The target was an HMG box domain-containing protein from Rhizophagus irregularis, possibly just one domain of it, with this sequence: MQEIIEANRRTLRENIDQNRLEFFPPPTLDPVITLDRLSYVNRRHPRNKSVTGFGILRYYVSLQGQIINCDEAVVGRVATEVWKSATAAEKRDYTNLSNQVKALIASQNRS

The starting design was a minibinder of 69 residues: MAERLYRFFNWLSKIFEQANPENQAYVLKHIELAYRDAIAYGAKPEHLEEMRRKLEAYEAQVRANAAAQ

Modelled complex:
């Protein structure tokens, strides 16, 4: 049982490391596109509150995880590991995007 | 960038083809979003036609999966 969970974690992490260019920089730098994707996920899990750089990375990690039967806990662990290993420049791409998404949300709410 | 969105579509396409049937519906929704984005950012007509054909095939696969349940 736990060996399967650790094997899934290792496999997902290796897949991401072998395909690093698909995750860094983010597949899109457009905040409108990013917001649409996060909004779709958020409708399925409504308690998601703030947009962060880590949250955007986790979204892409979850897509990679669809190749195997990873539960969300494994996705979260791998996303945390990948985030912690990312350089400041790699993280900055994600956090800059998240700030643009937050600004877009704020502008949509004020009209 | 249209080229990055085409690359991303193809990455999602590979994920769809490797995913279990129960995961394919979820992946398909993200592929649909990538196609809409590619249209909005002016992807080449030949890339859009390729994406459209793959989308139609993937939608058929997901419908077949649902019917088999």
């Amino acid at each position: 049982m736990q060996e399967i969970i650790e094997a899934n974690r290792r496999t997902l992490r290796e897949n991401i490391d072998q395909n690093r260019l698909e995750f860094f920089p983010p597949p899109t730098l457009d905040p409108v596109i990013t917001l649409d994707r996060l909004s779709y996920v958020n409708r399925r899990h409504p308690r998601n509150k703030s947009v962060t750089g880590f949250g955007i990375l986790r979204y892409y990690v979850s897509l990679q995880g669809q190749i195997i039967n990873c539960d969300e806990a494994v996705v979260g662990r791998v996303a945390t590991e990948v985030w912690k290993s990312a350089t400041a420049a790699e993280k900055r791409d994600y956090t800059n995007l998240s700030n643009q998404v937050k600004a877009l949300i704020a502008s949509q709410n004020r009209s | 960038m249209a080229e990055r969105l085409y690359r991303f579509f193809n990455w999602l396409s590979k994920i769809f083809e490797q995913a279990n049937p129960e995961n394919q519906a979820y992946v398909l929704k993200h592929i649909e979003l990538a196609y809409r984005d590619a249209i909005a950012y002016g992807a080449k007509p030949e890339h859009l036609e390729e994406m459209r054909r793959k989308l139609e095939a993937y939608e058929a696969q997901v419908r077949a999966n649902a019917a088999a349940q």

Two binder helices lay across the site. On the first, Trp11, Leu12 and Ile15 gathered around the target's Leu63, while Arg4 reached the backbone of a proline-rich target loop. The second ran from the target's Gln66, past Tyr40 and Arg37, to Ile33 and Asp30.

Every structure and every statement about binding here came from computation, not experiment. Each step made one or two substitutions in the baseline, meaning the best design up to that point.

We began with His30→Phe on the binder's second helix, which was predicted to diminish binding. The histidine had sat against the target's Tyr40, Tyr59 and Leu63, with a hydrogen bond to Tyr59. Phenylalanine kept Leu63 but traded the tyrosines for Arg37 and Val41. Its ring has no polar atoms, so the missing hydrogen bond was a likely cost. The starting design remained the baseline.

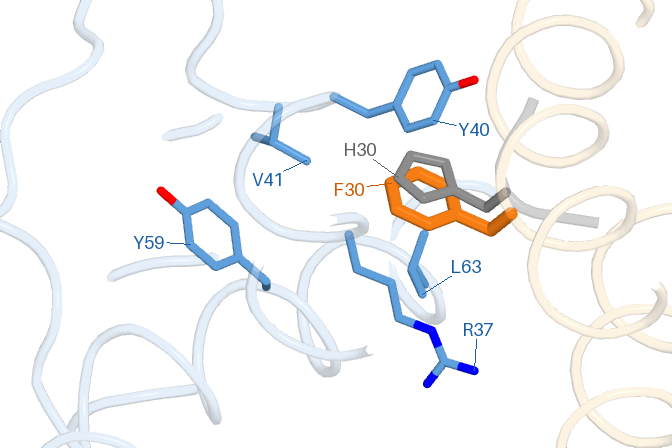
His30→Phe, with the old side chain in gray, the new one in orange, and target residues Arg37, Tyr40, Val41, Tyr59 and Leu63 in blue. In every panel, a dashed line is a polar contact in that particular model; the text goes by what most predictions agree on, which may be fewer bonds.

The next step paired Phe8→Ser with Leu33→Met, and together they were predicted to boost binding. On the first helix, Phe8 had touched the target's Pro27, Arg37 and Tyr60, whereas serine only grazed Pro27. On the second, methionine kept leucine's contact with the target's Arg37 and added Tyr40, while the binder's Tyr26 gained Arg44. A flexible methionine may have fitted better, or removing a bulky ring may have let the helices settle. Neither substitution was tested alone, and both entered the baseline.

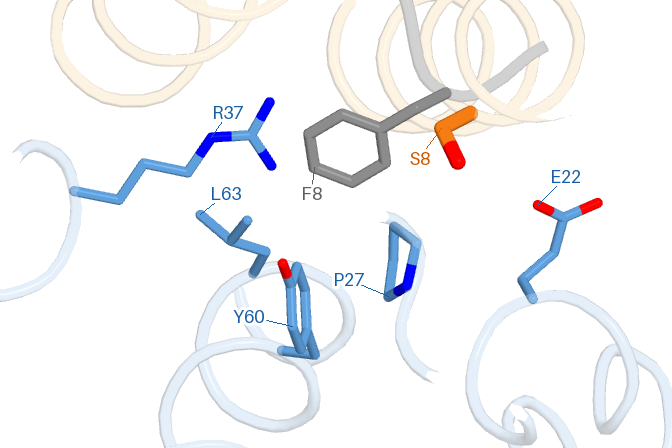
Phe8→Ser, with the target's Glu22, Pro27, Arg37, Tyr60 and Leu63.

On that baseline, Arg4→Tyr was predicted to diminish binding. From the first helix, arginine had hydrogen-bonded to the backbone of the target's Pro25 and Pro26; tyrosine merely brushed Thr28 and Leu29. Among other shifts, the binder's Trp11 lost its hydrogen bond to the target's Gln64. Prolines offer backbone carbonyls as acceptors, which probably suited arginine's long, donor-rich side chain. Arg4 stayed.

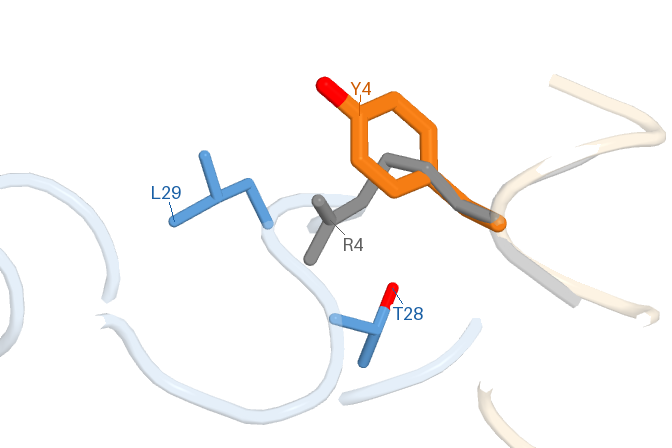
Arg4→Tyr beside the target's Thr28 and Leu29, with the old binder laid onto the new pose.

Then came Trp11→Thr with Asn23→Ser, a combination predicted to diminish binding. Tryptophan had spread over the target's Glu22, Phe23, Tyr60 and Leu63 and hydrogen-bonded to Gln64; threonine offered just a hydrogen bond to Glu22. On the second helix, serine kept asparagine's bond to the target's Gln66 backbone but exchanged Asn69 for the Gln66 side chain. Losing the broad indole ring seemed the likelier cause, though the pairing left that open. Neither was kept.

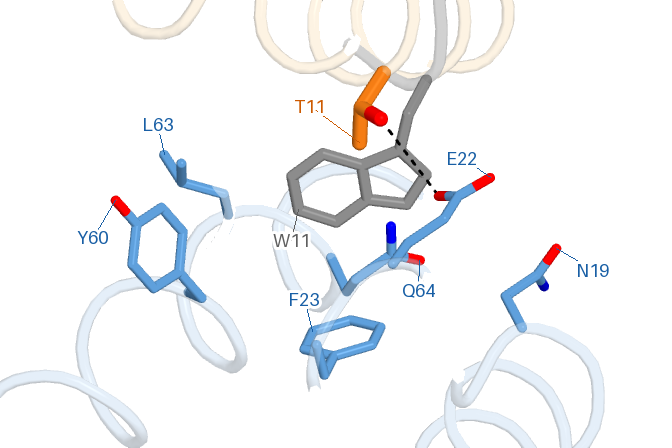
Trp11→Thr among target residues Asn19, Glu22, Phe23, Tyr60, Leu63 and Gln64.

Met1→Leu and Asp37→Val, made together, were predicted to diminish binding sharply. No reliable bound arrangement emerged, leaving only the old contacts to reason from. At the binder's tip, Met1 had hardly reached the target's Thr28, but Asp37 on the second helix had lain against Ile33 and formed a salt bridge with Arg37. Removing that charge was a plausible, unproven explanation, and the pair was dropped.

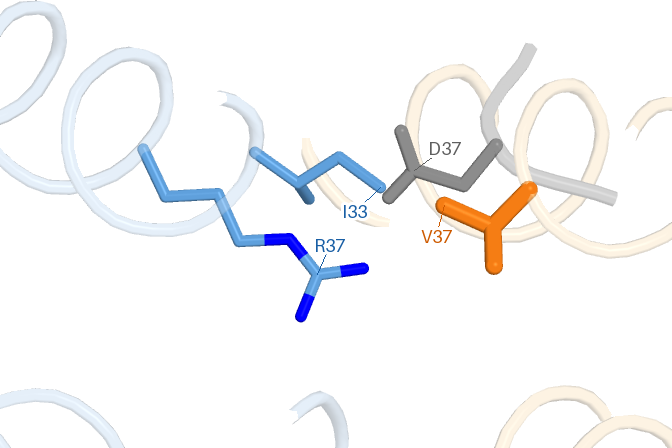
Asp37→Val, with the target's Ile33 and Arg37.

Also on the second helix, Tyr26→Glu was predicted to diminish binding. Tyrosine had rested against the target's Tyr40, Arg44 and Gln66. Glutamate still touched Tyr40, hydrogen-bonded to it and made a salt bridge with Arg44, but lost Gln66. The new polar contacts apparently did not repay the lost aromatic surface and the cost of stripping water from a charge. The baseline kept its tyrosine.

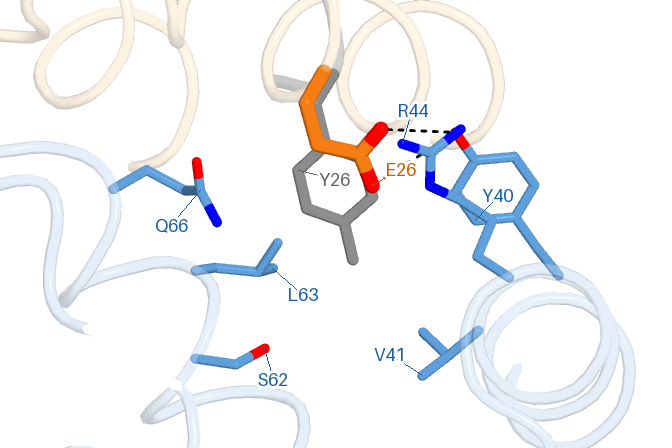
Tyr26→Glu, with target residues including Tyr40, Arg44 and Gln66.

In the loop between the binder's first two helices, Ala19→Ile was predicted to diminish binding by a wide margin. Alanine had skimmed the target's Gln66 and Ile67. Isoleucine pressed against Gln66, and the binder's Asn23 lost its hydrogen bond to that residue's backbone. The branched side chain may have crowded a close approach between the chains, and it was not carried forward.

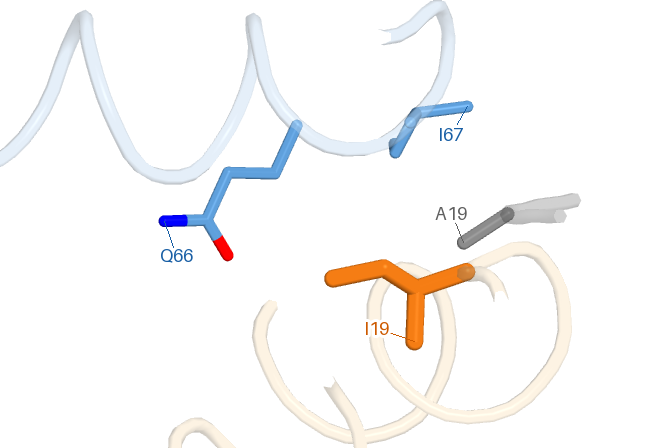
Ala19→Ile next to the target's Gln66 and Ile67.

The following step, Asn23→Asp, was predicted to diminish binding. Asparagine had hydrogen-bonded to the target's Asn69 and to the backbone of Gln66, and aspartate was left in only faint contact with either. The side chains are nearly the same shape, but charged aspartate cannot donate a hydrogen bond to a backbone carbonyl, which probably mattered here. Asn23 was retained.

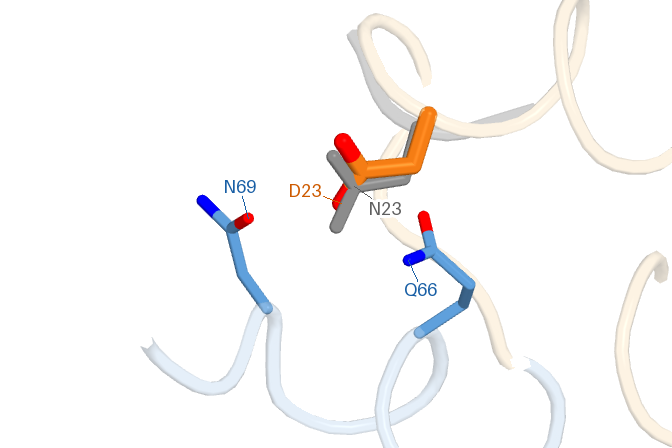
Asn23→Asp, with target residues Gln66 and Asn69.

At the end of the first helix, Gln18→Arg was predicted to diminish binding. Both side chains leaned on the target's Ile67, so the contacts did not explain the difference. The baseline was unchanged.

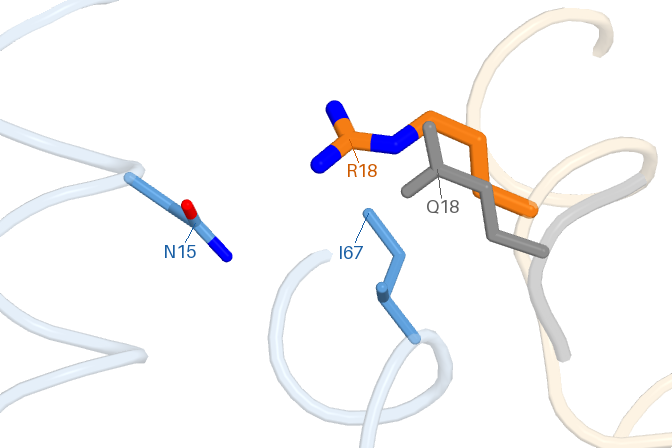
Gln18→Arg near the target's Asn15 and Ile67.

Val27→Glu, on the second helix, was predicted to diminish binding severely. Valine had sat against the target's Gln66, and with glutamate the binder could not be placed with confidence. A longer, charged group was presumably hard to accommodate where a compact nonpolar one had fitted. Valine stayed.

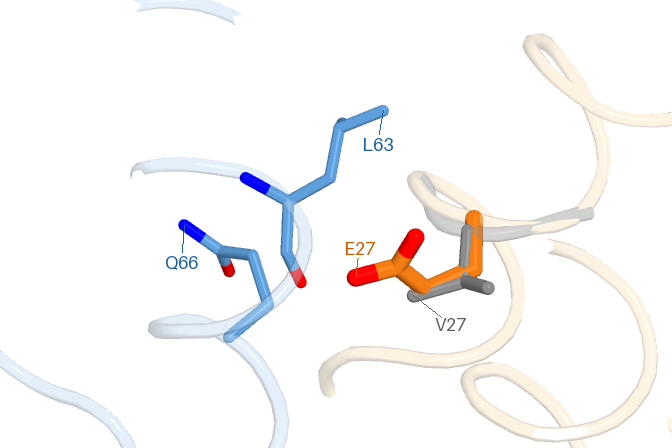
Val27→Glu, with the target's Leu63 and Gln66.

Gln18→Arg then returned alongside His30→Tyr, and the pair was predicted to diminish binding greatly. There was no trustworthy complex to show what became of Gln18's contact with the target's Ile67, or of His30's with Tyr40, Tyr59 and Leu63. Since Arg18 alone had cost less, tyrosine probably added to the damage. Like phenylalanine, it may have been too large to take histidine's place beside Tyr59. Both substitutions were discarded.

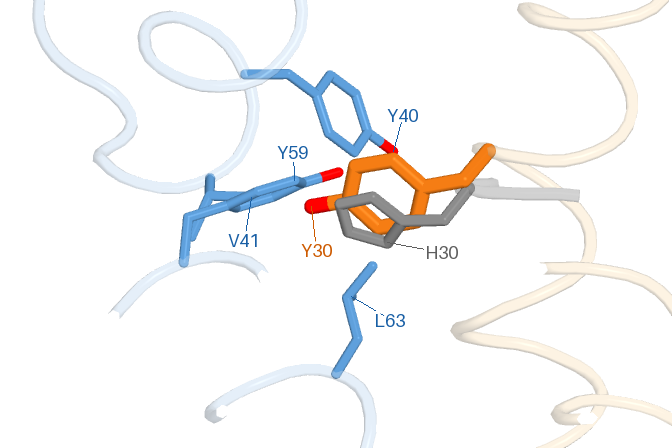
His30→Tyr among target residues Tyr40, Val41, Tyr59 and Leu63.

Back in the binder's loop, Asn20→Asp was predicted to leave binding about the same. In the baseline, asparagine had only lightly touched the target's Asn69, and aspartate formed a hydrogen bond to it. A bond between loops may gain little when water can serve either partner just as well. The baseline kept Asn20.

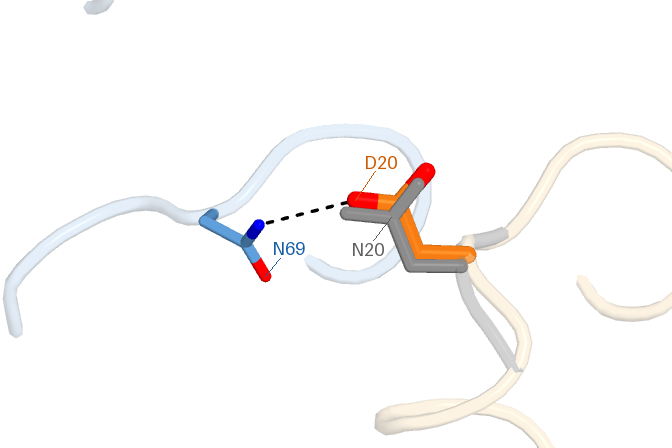
Asn20→Asp beside the target's Asn69.

Next was Lys14→Arg on the first helix, which was predicted to boost binding. Lysine had made only glancing contact with the target's Asn19, whereas arginine formed a salt bridge with Glu22. The charge was the same, so the gain probably came from arginine's longer reach and its flat guanidinium group, which pairs well with a carboxylate. Arg14 joined Ser8 and Met33 in the baseline.

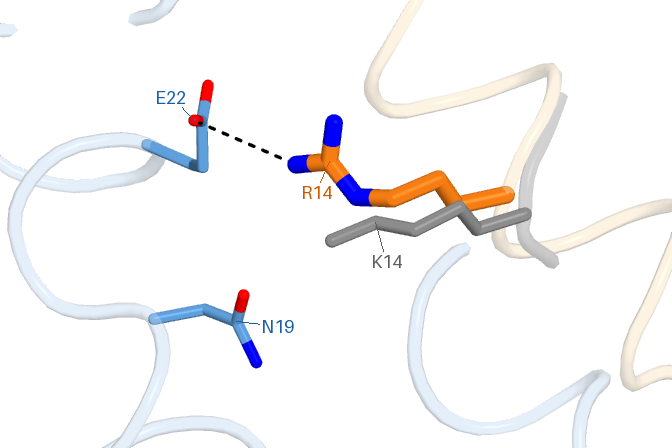
Lys14→Arg, with target residues Asn19 and Glu22.

Tried on this new baseline, Arg4→Tyr was again predicted to diminish binding. Arginine had been hydrogen-bonding to the backbone of the target's Pro25, Pro26 and Pro27. Tyrosine still lay against Pro27 but bonded only to Pro26. The binder also lost Arg7's salt bridge to the target's Glu22 and Leu12's contact with Leu63. A hydroxyl seemed a poor replacement for arginine's spread of donors, and Arg4 remained.

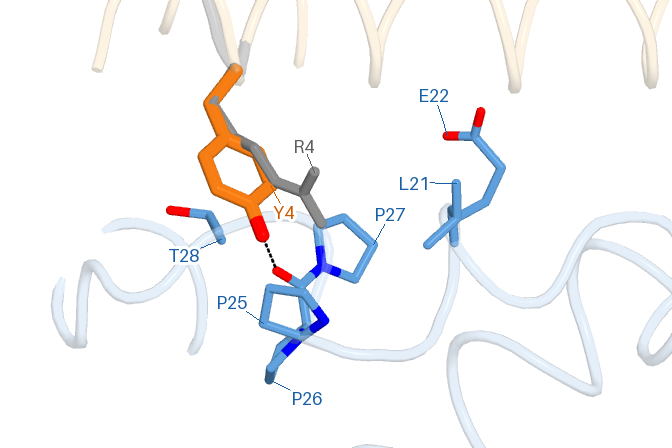
Arg4→Tyr, with the target's Leu21, Glu22, Pro25, Pro26, Pro27 and Thr28.

Combining Ala19→Ser with Met33→Glu was predicted to diminish binding steeply, and no credible complex was obtained. Ala19 had lain just within reach of the target's Gln66 and Ile67, and Met33 against Arg37 and Tyr40. Glutamate would have replaced a nonpolar contact with a negative charge near the target's Asp36. Yet position 19 had already been sensitive to a larger side chain, so either substitution could have contributed. Neither went forward.

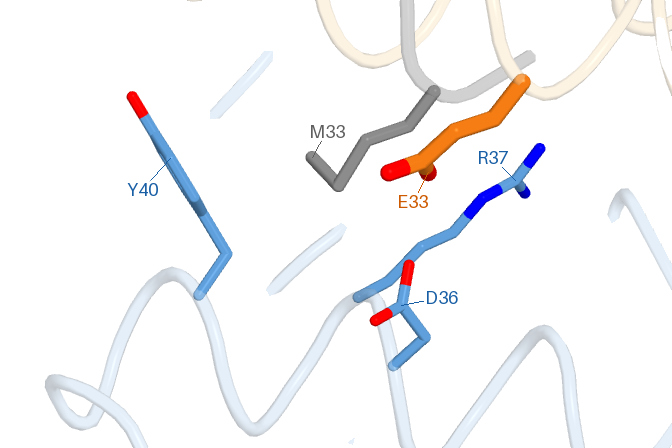
Met33→Glu near target residues Asp36, Arg37 and Tyr40.

With Arg14→Lys and Ile15→Val together on the first helix, predicted binding was essentially unchanged. Lysine gave up the salt bridge to the target's Glu22. Valine kept contact with Gln64 but lost Leu63 and Ile67, while the binder's Trp11 settled against Gln64. Given arginine's earlier advantage, valine or that adjustment may have compensated, but the contacts did not make clear how. The baseline held Arg14 and Ile15.

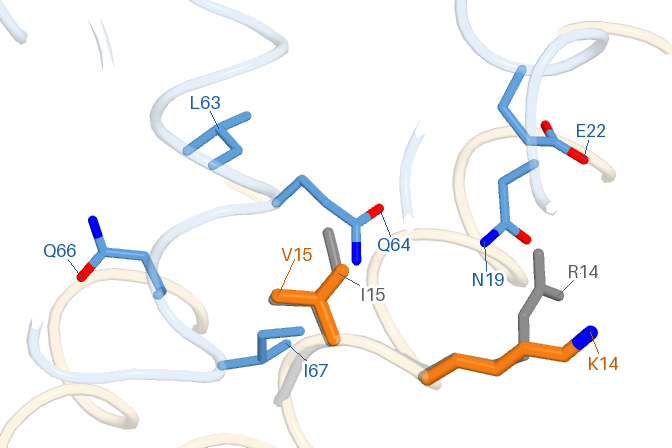
Ile15→Val and Arg14→Lys, with the target's Asn19, Glu22, Leu63, Gln64, Gln66 and Ile67.

At the far end of the second helix, Tyr41→Ile was predicted to make little difference to binding. Tyrosine had hydrogen-bonded to the target's Asp30 and touched Ile33, while isoleucine found no lasting partner. The binder's Met1 also left Asp30, though Trp11 gained contact with Gln64. This edge of the interface seemed to contribute little. Tyr41 stayed in place.

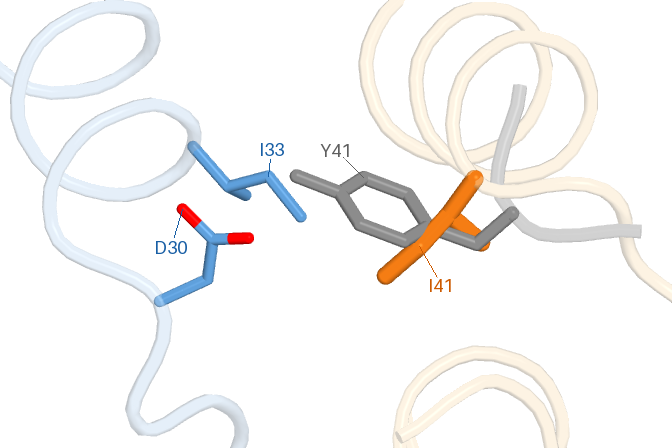
Tyr41→Ile beside the target's Asp30 and Ile33.

A charge reversal near the start of the binder's second helix, Glu22→Arg, left predicted binding roughly level. Glutamate had hydrogen-bonded to the target's Asn69, which arginine scarcely met. As at binder position 20, a bond to Asn69 appeared to be worth little by itself, and the substitution was not adopted.

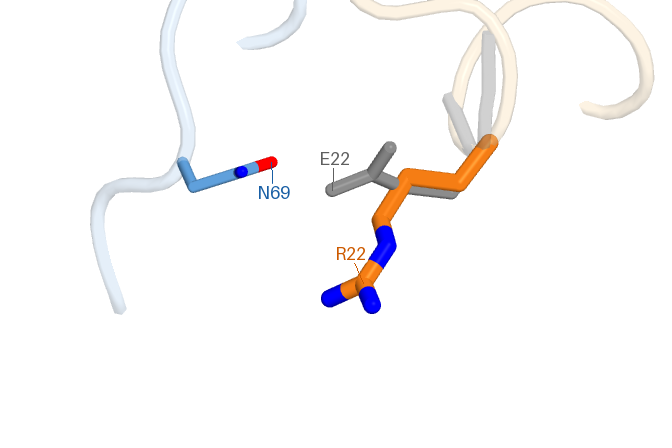
The binder's Glu22→Arg, with the target's Asn69.

Further along that helix, Ala34→Asp was predicted to boost binding. Alanine had only just reached the target's Arg37, and aspartate formed a salt bridge with it. The backbone of the binder's Met33 gained a hydrogen bond to the same arginine. These additions apparently outweighed any repulsion from the binder's Arg36, now close to that positive charge. Asp34 entered the baseline.

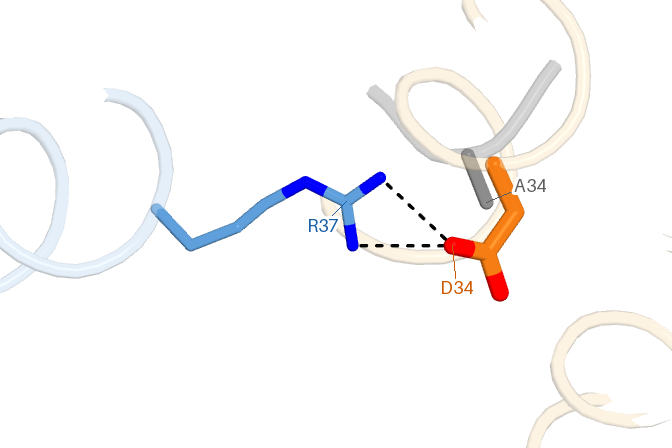
Ala34→Asp next to the target's Arg37.

That baseline was the best design overall. It carried Phe8→Ser, Lys14→Arg, Leu33→Met and Ala34→Asp, which together were predicted to boost binding greatly over the start, and its interface was modelled with confidence.

Its sequence was: MAERLYRSFNWLSRIFEQANPENQAYVLKHIEMDYRDAIAYGAKPEHLEEMRRKLEAYEAQVRANAAAQ

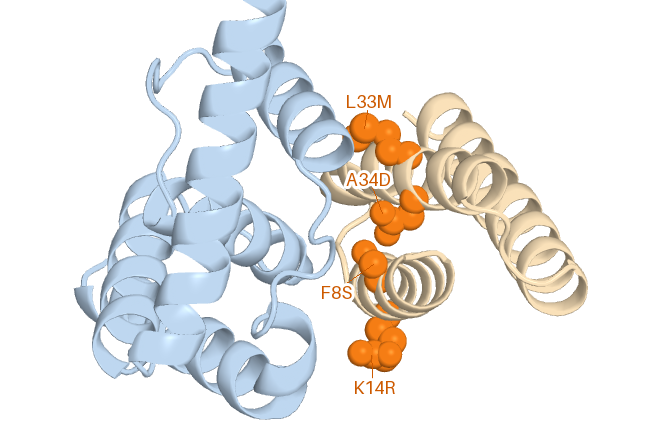
The whole final complex, with the target in pale blue, the binder in pale orange, and the side chains that differ from the start as orange spheres.

So what did this target want from a binder? The predictions favored a largely nonpolar center: a broad aromatic at binder position 11, flanked by aliphatic residues at 12 and 15 around the target's Leu63, and tyrosine at 26 and methionine at 33 against the target's Tyr40. Methionine was favored in company with a small serine at 8. Around that center they favored well-placed charges, with arginine at 14 facing the target's Glu22 and aspartates at 34 and 37 facing its Arg37, although Asp37 was never tested alone. They also favored particular hydrogen-bonding side chains: arginine at 4 for the target's proline loop, asparagine at 23 for its Gln66 backbone, and histidine at 30 for its Tyr59.

The predictions argued against bulk at binder position 19, larger rings at 30, tyrosine at 4, arginine at 18, and acids at 23, 26, 27 and possibly 33. Positions 20, 22 and 41 tolerated the substitutions tried. New salt bridges went with better predicted binding where the old side chain had been doing little, as at 14 and 34, but not at 26, where the bridge came at the price of a well-seated aromatic ring.